# Substitutions in a minibinder against a Bacteroidales DUF1896 protein

The target, a DUF1896 domain-containing protein from Bacteroidales: MATKTKTTVIELSYFRLSLLSYLRDTHPDKATDHNFIAVRGDAAAETYSQAIKAGHTHDYAEEASSKVLYEGLYFSTYRTLVTILWEEFSEEIPPSQAEGIAMELLPCLTGTIQKYSLSDDFADTPEYNQFYTELTGEIQILLENGL

The starting binder, 94 residues long: DREIRRIRKKINQRLKRFFMFLEILAERKGNDDLLDFVAEFDDDEIEKMDDEDIEDLVRELEERFPDHDRIKSLVKFFKRKYRRLKEELKELER

Computed backbone of the complex, before any changes:
């Protein structure tokens, strides 16, 4: 039996499971993309291993692997939609339904979302206010017409 | 008092966002008439708008763009937020 395969799978599963848990909360549309999770999780595990092999601390290795694991995922359009529903539509939509409705809205808003260059620090840019405002207007129209 | 000033600030914030809604819409659709309308107001004018100015603004938008579905939707959204804040002010002033 190839013991390397079982040991490697256990170590790789930690990073894959961490990514899966994060995606369920922040990018649920990506949480079913098992190839993406496997590829990204394995890259983060390799980064961790190489940092330890190079003599770095576990804190350093964890930070480096986390950067690889979550690159391009720090900003969440889904969480932005949930926030908009809570802040702007609380009279129309019970707050407990916001996460489910945001999931339904996400594919309807792709055309608007793709006009923006989303990055990991996008929430800190001036373009975020325009993004939030444009999405709010589109959501208003979608709710008037029914989902 | 402090609570009344807070609500007046919220009204002004909603007004600034409303102008941003209109500007984005005008740019996305290439609506030069709406761009010209928005450009008539600078930040200082928007900051100084009182209730009468806001009501005149809404009326003018409805008169100049009576059949524009997206403008109507944005006006409806703004009027809802503005009306709620005005009701809060009425209760505090009683």
């Amino acid at each position: 039996m190839a013991t390397k395969t079982k040991t490697t799978v256990i170590e790789l599963s930690y990073f894959r499971l961490s990514l899966l848990s994060y995606l369920r909360d922040t990018h649920p549309d990506k949480a079913t993309d098992h190839n993406f999770i496997a590829v990204r999780g394995d890259a983060a595990a390799e980064t961790y291993s190489q940092a330890i092999k190079a003599g770095h601390t576990h804190d350093y290795a964890e930070e480096a692997s986390s950067k690889v694991l979550y690159e391009g995922l720090y900003f969440s359009t889904y969480r932005t939609l949930v926030t908009i529903l809570w802040e702007e539509f609380s009279e129309e939509i019970p707050p407990s339904q916001a996460e489910g409705i945001a999931m339904e809205l996400l594919p309807c808003l792709t055309g608007t979302i793709q006009k923006y260059s989303l990055s990991d620090d996008f929430a800190d840019t001036p373009e975020y206010n325009q993004f939030y405002t444009e999405l709010t207007g589109e959501i208003q129209i979608l709710l008037e017409n029914g989902l | 008092d402090r609570e009344i000033r807070r609500i007046r600030k919220k009204i002004n914030q909603r007004l600034k966002r409303f102008f941003m809604f209109l500007e984005i819409l005008a740019e996305r659709k290439g609506n030069d008439d709406l761009l010209d309308f928005v450009a008539e107001f600078d930040d200082d004018e928007i900051e100084k708008m009182d209730d009468e100015d806001i009501e005149d603004l809404v009326r003018e938008l409805e008169e100049r763009f009576p059949d524009h579905d997206r403008i109507k939707s944005l006006v409806k959204f703004f009027k809802r937020k503005y009306r709620r804040l005005k009701e809060e002010l009425k209760e505090l002033e009683r």

The site centered on a helical stretch of the target from N129 to E144, with K115 and Y116 on one flank and E88, F89, E91 and E92 on the other. It was rich in glutamate, with uncharged surface around T133, G137 and I141. The binder met it with helix 1, through residues from R14 to R28, and helix 5, from R70 to R84.

All structures and binding effects described here were computed, not measured. Each round made one substitution in the parent sequence, meaning the best design up to that point.

## Round 1: R28K

Under R28K, the interface was predicted to become much weaker. The binder's R28, on helix 1, had formed a salt bridge with target E134, hydrogen-bonded to Y116 and lain against K115 despite their like charges. With lysine, the model found no reliable placement for the binder, suggesting that positive charge alone was insufficient.

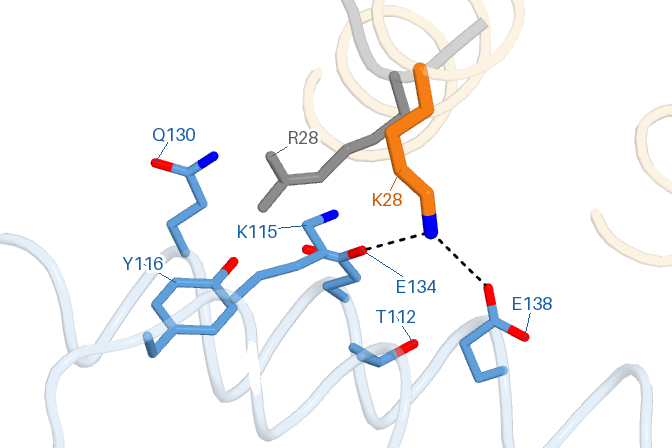
R28K near target K115, Y116 and E134, with the old side chain gray, the new one orange and target residues blue. Here and below, any dashes link polar atoms that lie close in one sampled model; the text follows the consensus of the predictions, so the two can differ.

## Round 2: R28M

The predicted affinity conferred by R28M fell far short of the parent's. Methionine offered a long chain for packing but no charge for target E134, and the binding mode was again uncertain. Both replacements lacked arginine's flat guanidinium group, which can donate hydrogen bonds in several directions.

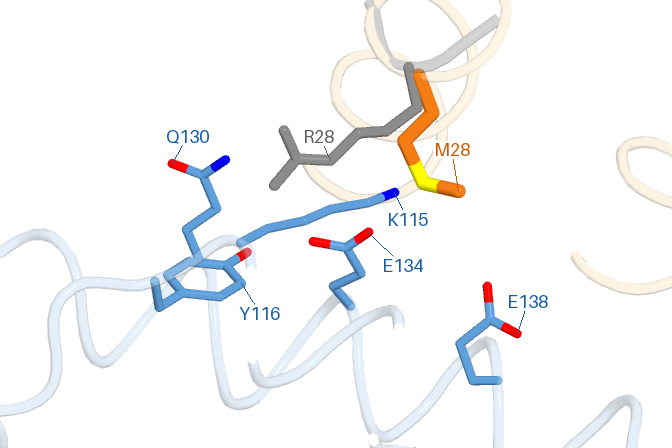
R28M, laid onto the earlier design's pose, near target K115, Y116 and E134.

## Round 3: R70K

The modeled complex suggested that R70K tightened binding. On helix 5, the arginine had paired with target E138 and packed against I141; lysine kept only the packing. The salt bridge was evidently dispensable, although the contacts did not explain the gain. R70K entered the parent sequence.

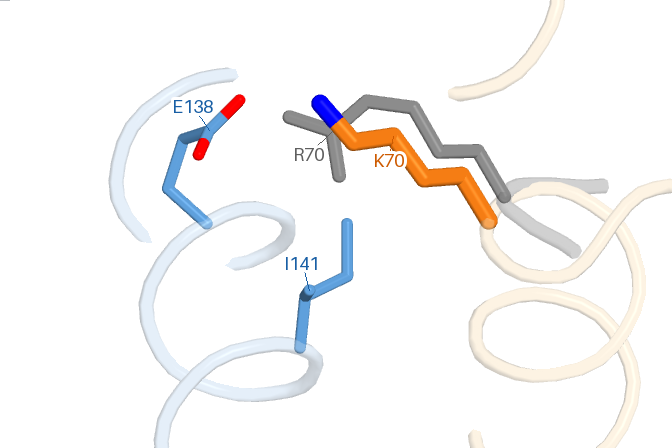
R70K beside target E138 and I141.

## Round 4: L74E

With L74E, the computed interface became weaker. Glutamate rested on target G137, as this helix 5 leucine had, but the binder's F21 traded T133 and T136 for E134, and its M20 lost Q130. Glycine offers no side chain to compensate a charge, so a carboxylate was probably costly here. Leucine stayed.

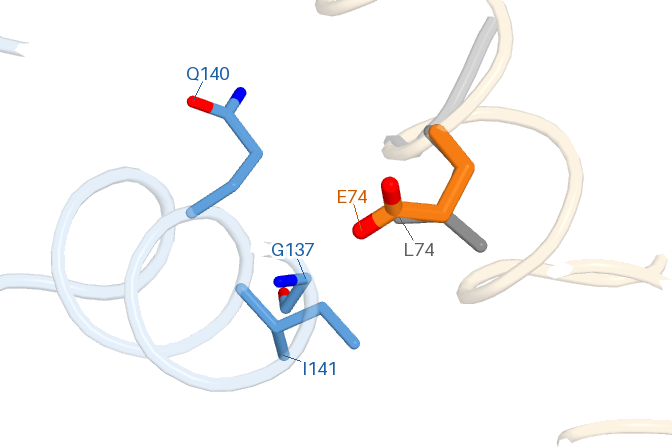
L74E near target G137, Q140 and I141.

## Round 5: R28K

Retested in the parent carrying K70, R28K gave a predicted affinity far below that parent's. Arginine had been contacting target K115, Y116 and E134, and lysine once more left the binder without a dependable pose. The preference for arginine thus held in both backgrounds.

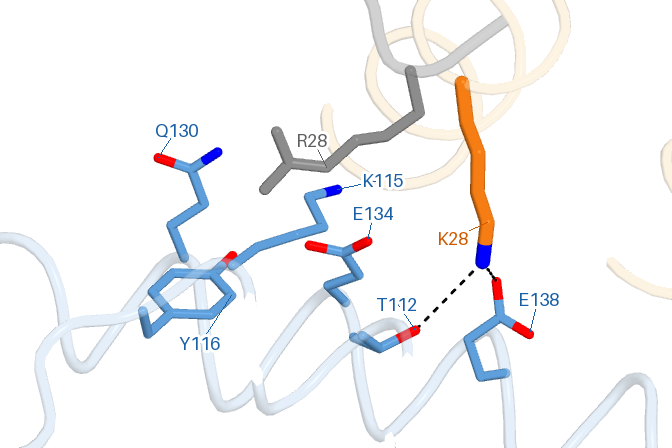
R28K near target K115, Y116 and E134.

## Round 6: R17Q

The model indicated that R17Q loosened binding. The helix 1 arginine had packed against target Y132, whereas glutamine only grazed E88, Y132 and T133. The binder's M20 also lost Q130, and its F21 lost G137. A shorter, neutral side chain probably supported this part of the helix less well, and R17 was retained.

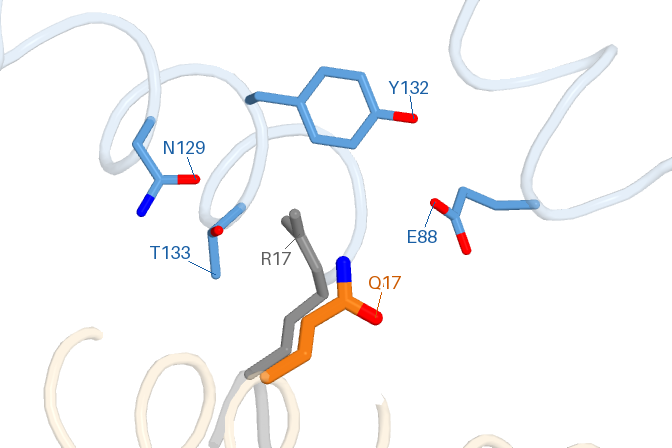
R17Q near target E88, Y132 and T133.

## Round 7: R80Y

Under R80Y, the interface was expected to be much weaker. From helix 5, R80 had packed and formed a salt bridge with target E92 while hydrogen-bonding to Q140. The tyrosine variant could not be placed with confidence. A rigid, neutral ring presumably could not serve both polar partners.

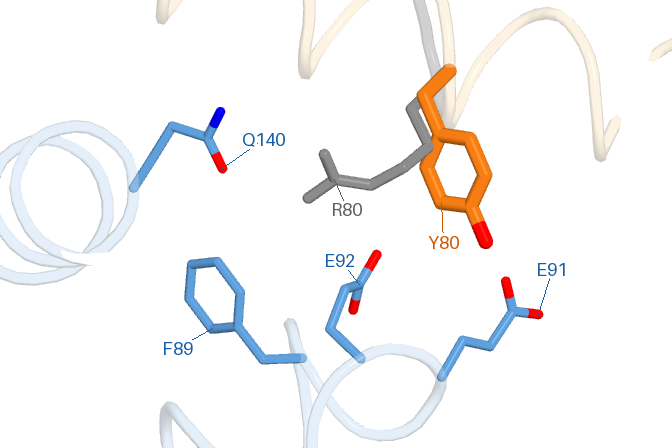
R80Y, laid onto the earlier design's pose, near target F89, E92 and Q140.

## Round 8: M20T

The computed affinity with M20T trailed the parent's by a wide margin. The helix 1 methionine had spread across target N129, Q130 and T133, and with threonine no convincing pose emerged. Threonine is short, branched and less comfortable in helices, so it may have sacrificed both reach and local stability.

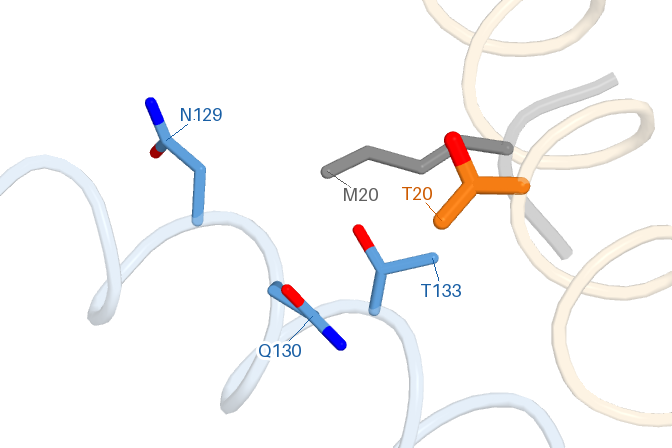
M20T near target N129, Q130 and T133.

## Round 9: R14S

The modeled complex suggested that R14S left binding essentially unchanged. Serine gave up the salt bridge from helix 1 to target E88 and made no lasting contact, but the binder's K81 picked up a salt bridge to that glutamate. This exchange may have offset the loss. The parent kept R14.

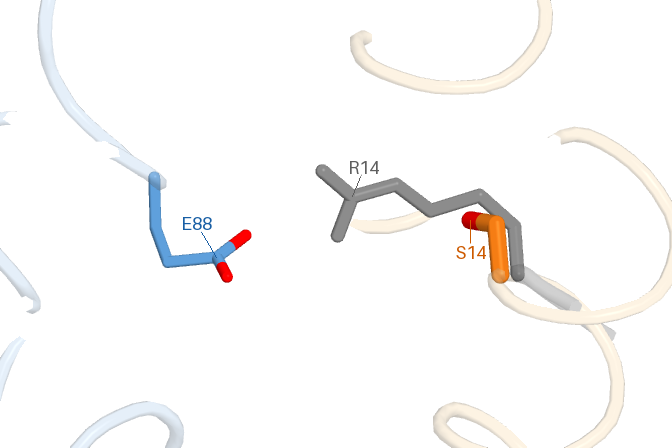
R14S beside target E88.

## Round 10: R80D

With R80D, the predicted interface weakened sharply. Aspartate held neither target E92 nor Q140, and the binder's R84 paired with E92 instead. Binder S73 also lost its backbone hydrogen bond to Q140, and M20 its contact with Q130. Charge repulsion may have contributed, but since neutral tyrosine also fared badly, losing arginine's reach and charge was the likelier common cause.

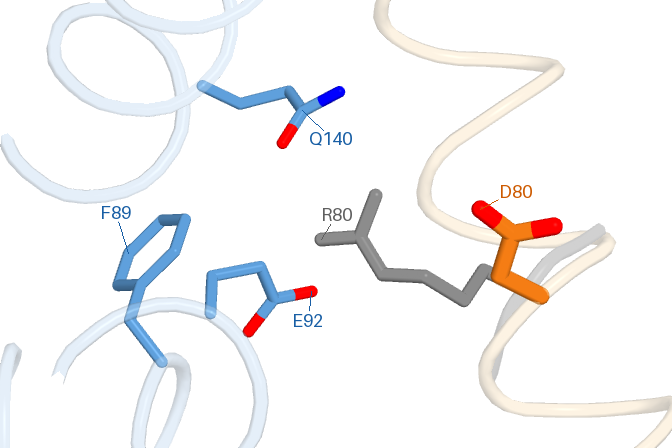
R80D near target F89, E92 and Q140.

## Round 11: L74I

The predicted affinity conferred by L74I exceeded the parent's. Leucine had contacted target G137, and isoleucine extended that packing to Q140 and I141. On helix 1, the binder's F21 exchanged T136 for E134, and I24 lost T133. Unlike glutamate, isoleucine kept position 74 nonpolar, and its branching apparently fitted the surface better. L74I was carried forward.

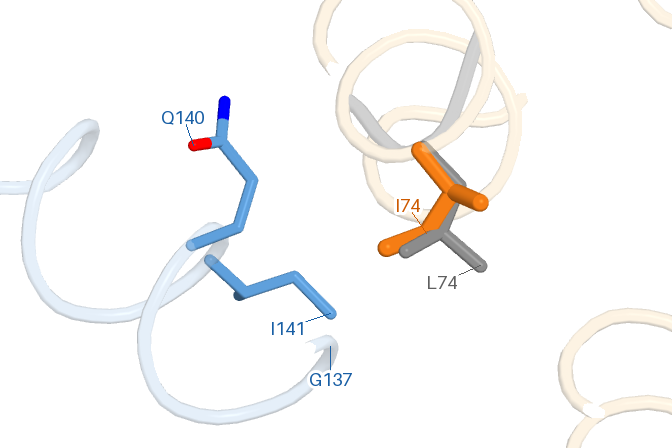
L74I against target G137, Q140 and I141.

## Round 12: F21R

According to the model, F21R greatly loosened binding. The helix 1 phenylalanine had covered target T133, E134 and G137; arginine kept T133 and hydrogen-bonded to Q140. Binder I24 and S73 gained contacts, but K70 lost target I141, I74 lost G137, and R80 lost its hydrogen bond to Q140. The ring probably supported packing by both helices, and it was retained.

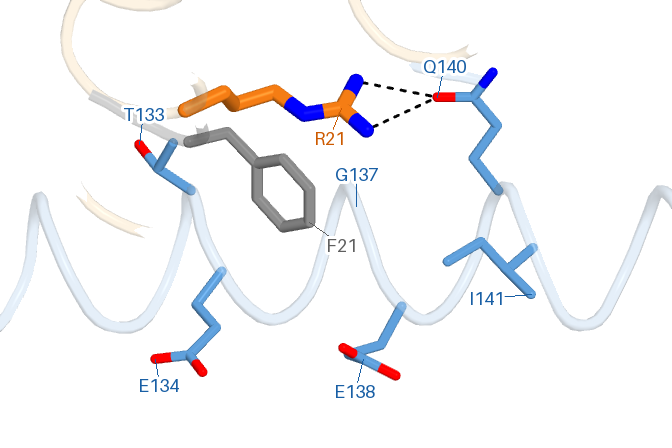
F21R near target T133, E134, G137 and Q140.

## Round 13: K29E

Under K29E, the interface was predicted to become stronger. Neither lysine nor glutamate at this helix 1 position touched the target consistently, so the contacts offered no explanation. An effect on the binder's own charge balance was possible but untested. K29E joined the parent sequence.

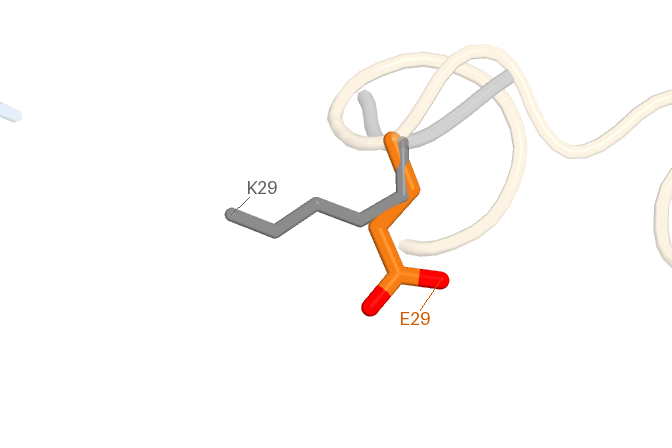
K29E, with no target residue close enough to draw.

## Round 14: R84K

The computed affinity with R84K roughly matched the parent's. Lysine preserved the salt bridge from helix 5 to target E91 and added packing against it. Elsewhere, binder R80 gained packing on target E92, while R17 lost a salt bridge it had acquired with E88. Either basic residue seemed adequate, and R84 remained.

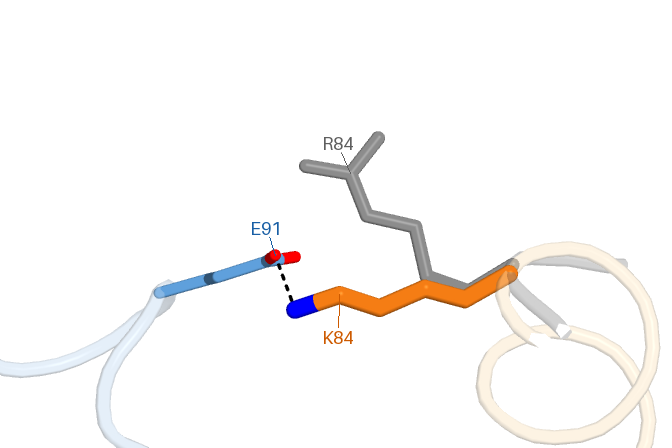
R84K beside target E91.

## Round 15: N31D

The modeled complex suggested that N31D made little difference to binding. Neither residue at this binder loop position engaged the target steadily. Other contacts shifted both ways: binder R28, for example, gained a salt bridge to target E138 but stopped packing on K115. The substitution was not adopted.

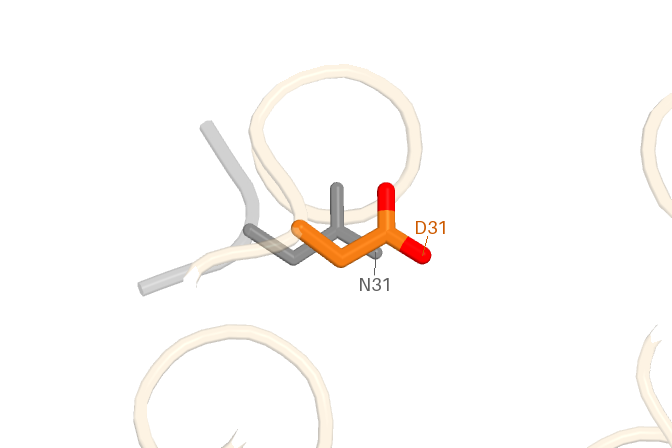
N31D, with no target residue close enough to draw.

## The resulting design

The best design combined K29E, R70K and L74I. It had a confidently modeled interface and was predicted to bind far better than the starting binder.

Its sequence: DREIRRIRKKINQRLKRFFMFLEILAEREGNDDLLDFVAEFDDDEIEKMDDEDIEDLVRELEERFPDHDKIKSIVKFFKRKYRRLKEELKELER

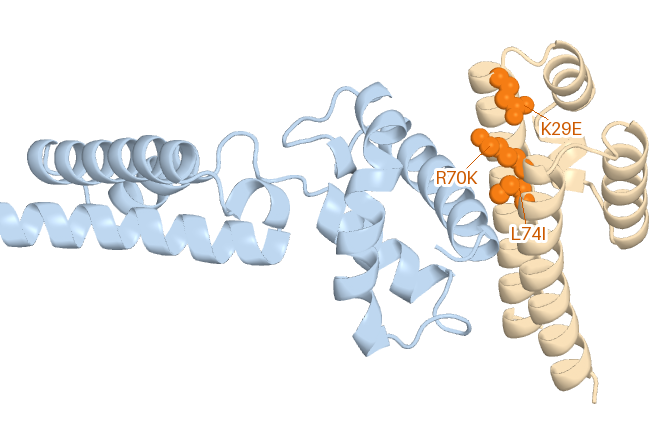
The final complex, with the target pale blue, the binder pale orange and the K29E, R70K and L74I side chains as orange spheres.

## What this target wanted from a binder

At the center, the predictions favored nonpolar side chains: a long methionine at binder position 20 across target N129, Q130 and T133, phenylalanine at 21 over T133, E134 and G137, and isoleucine at 74 against G137 and Q140. Binder I24 and F77 added packing, and S73, K76 and K81 added polar contacts, but none of these was varied.

On the flanks, the predictions favored arginine at binder position 28, facing target E134, and at 80, spanning E92 and Q140. Arginine also outperformed glutamine at 17. Lysine was preferred at 70, over target I141, and glutamate at 29, for reasons the contacts left open. Binder positions 14, 31 and 84 tolerated the substitutions tried.

The models argued against shortening M20, replacing R28 or R80, and putting charge at 21 or 74. Even on this acidic surface, a salt bridge could be expendable, and a new hydrogen bond did not make up for lost central packing.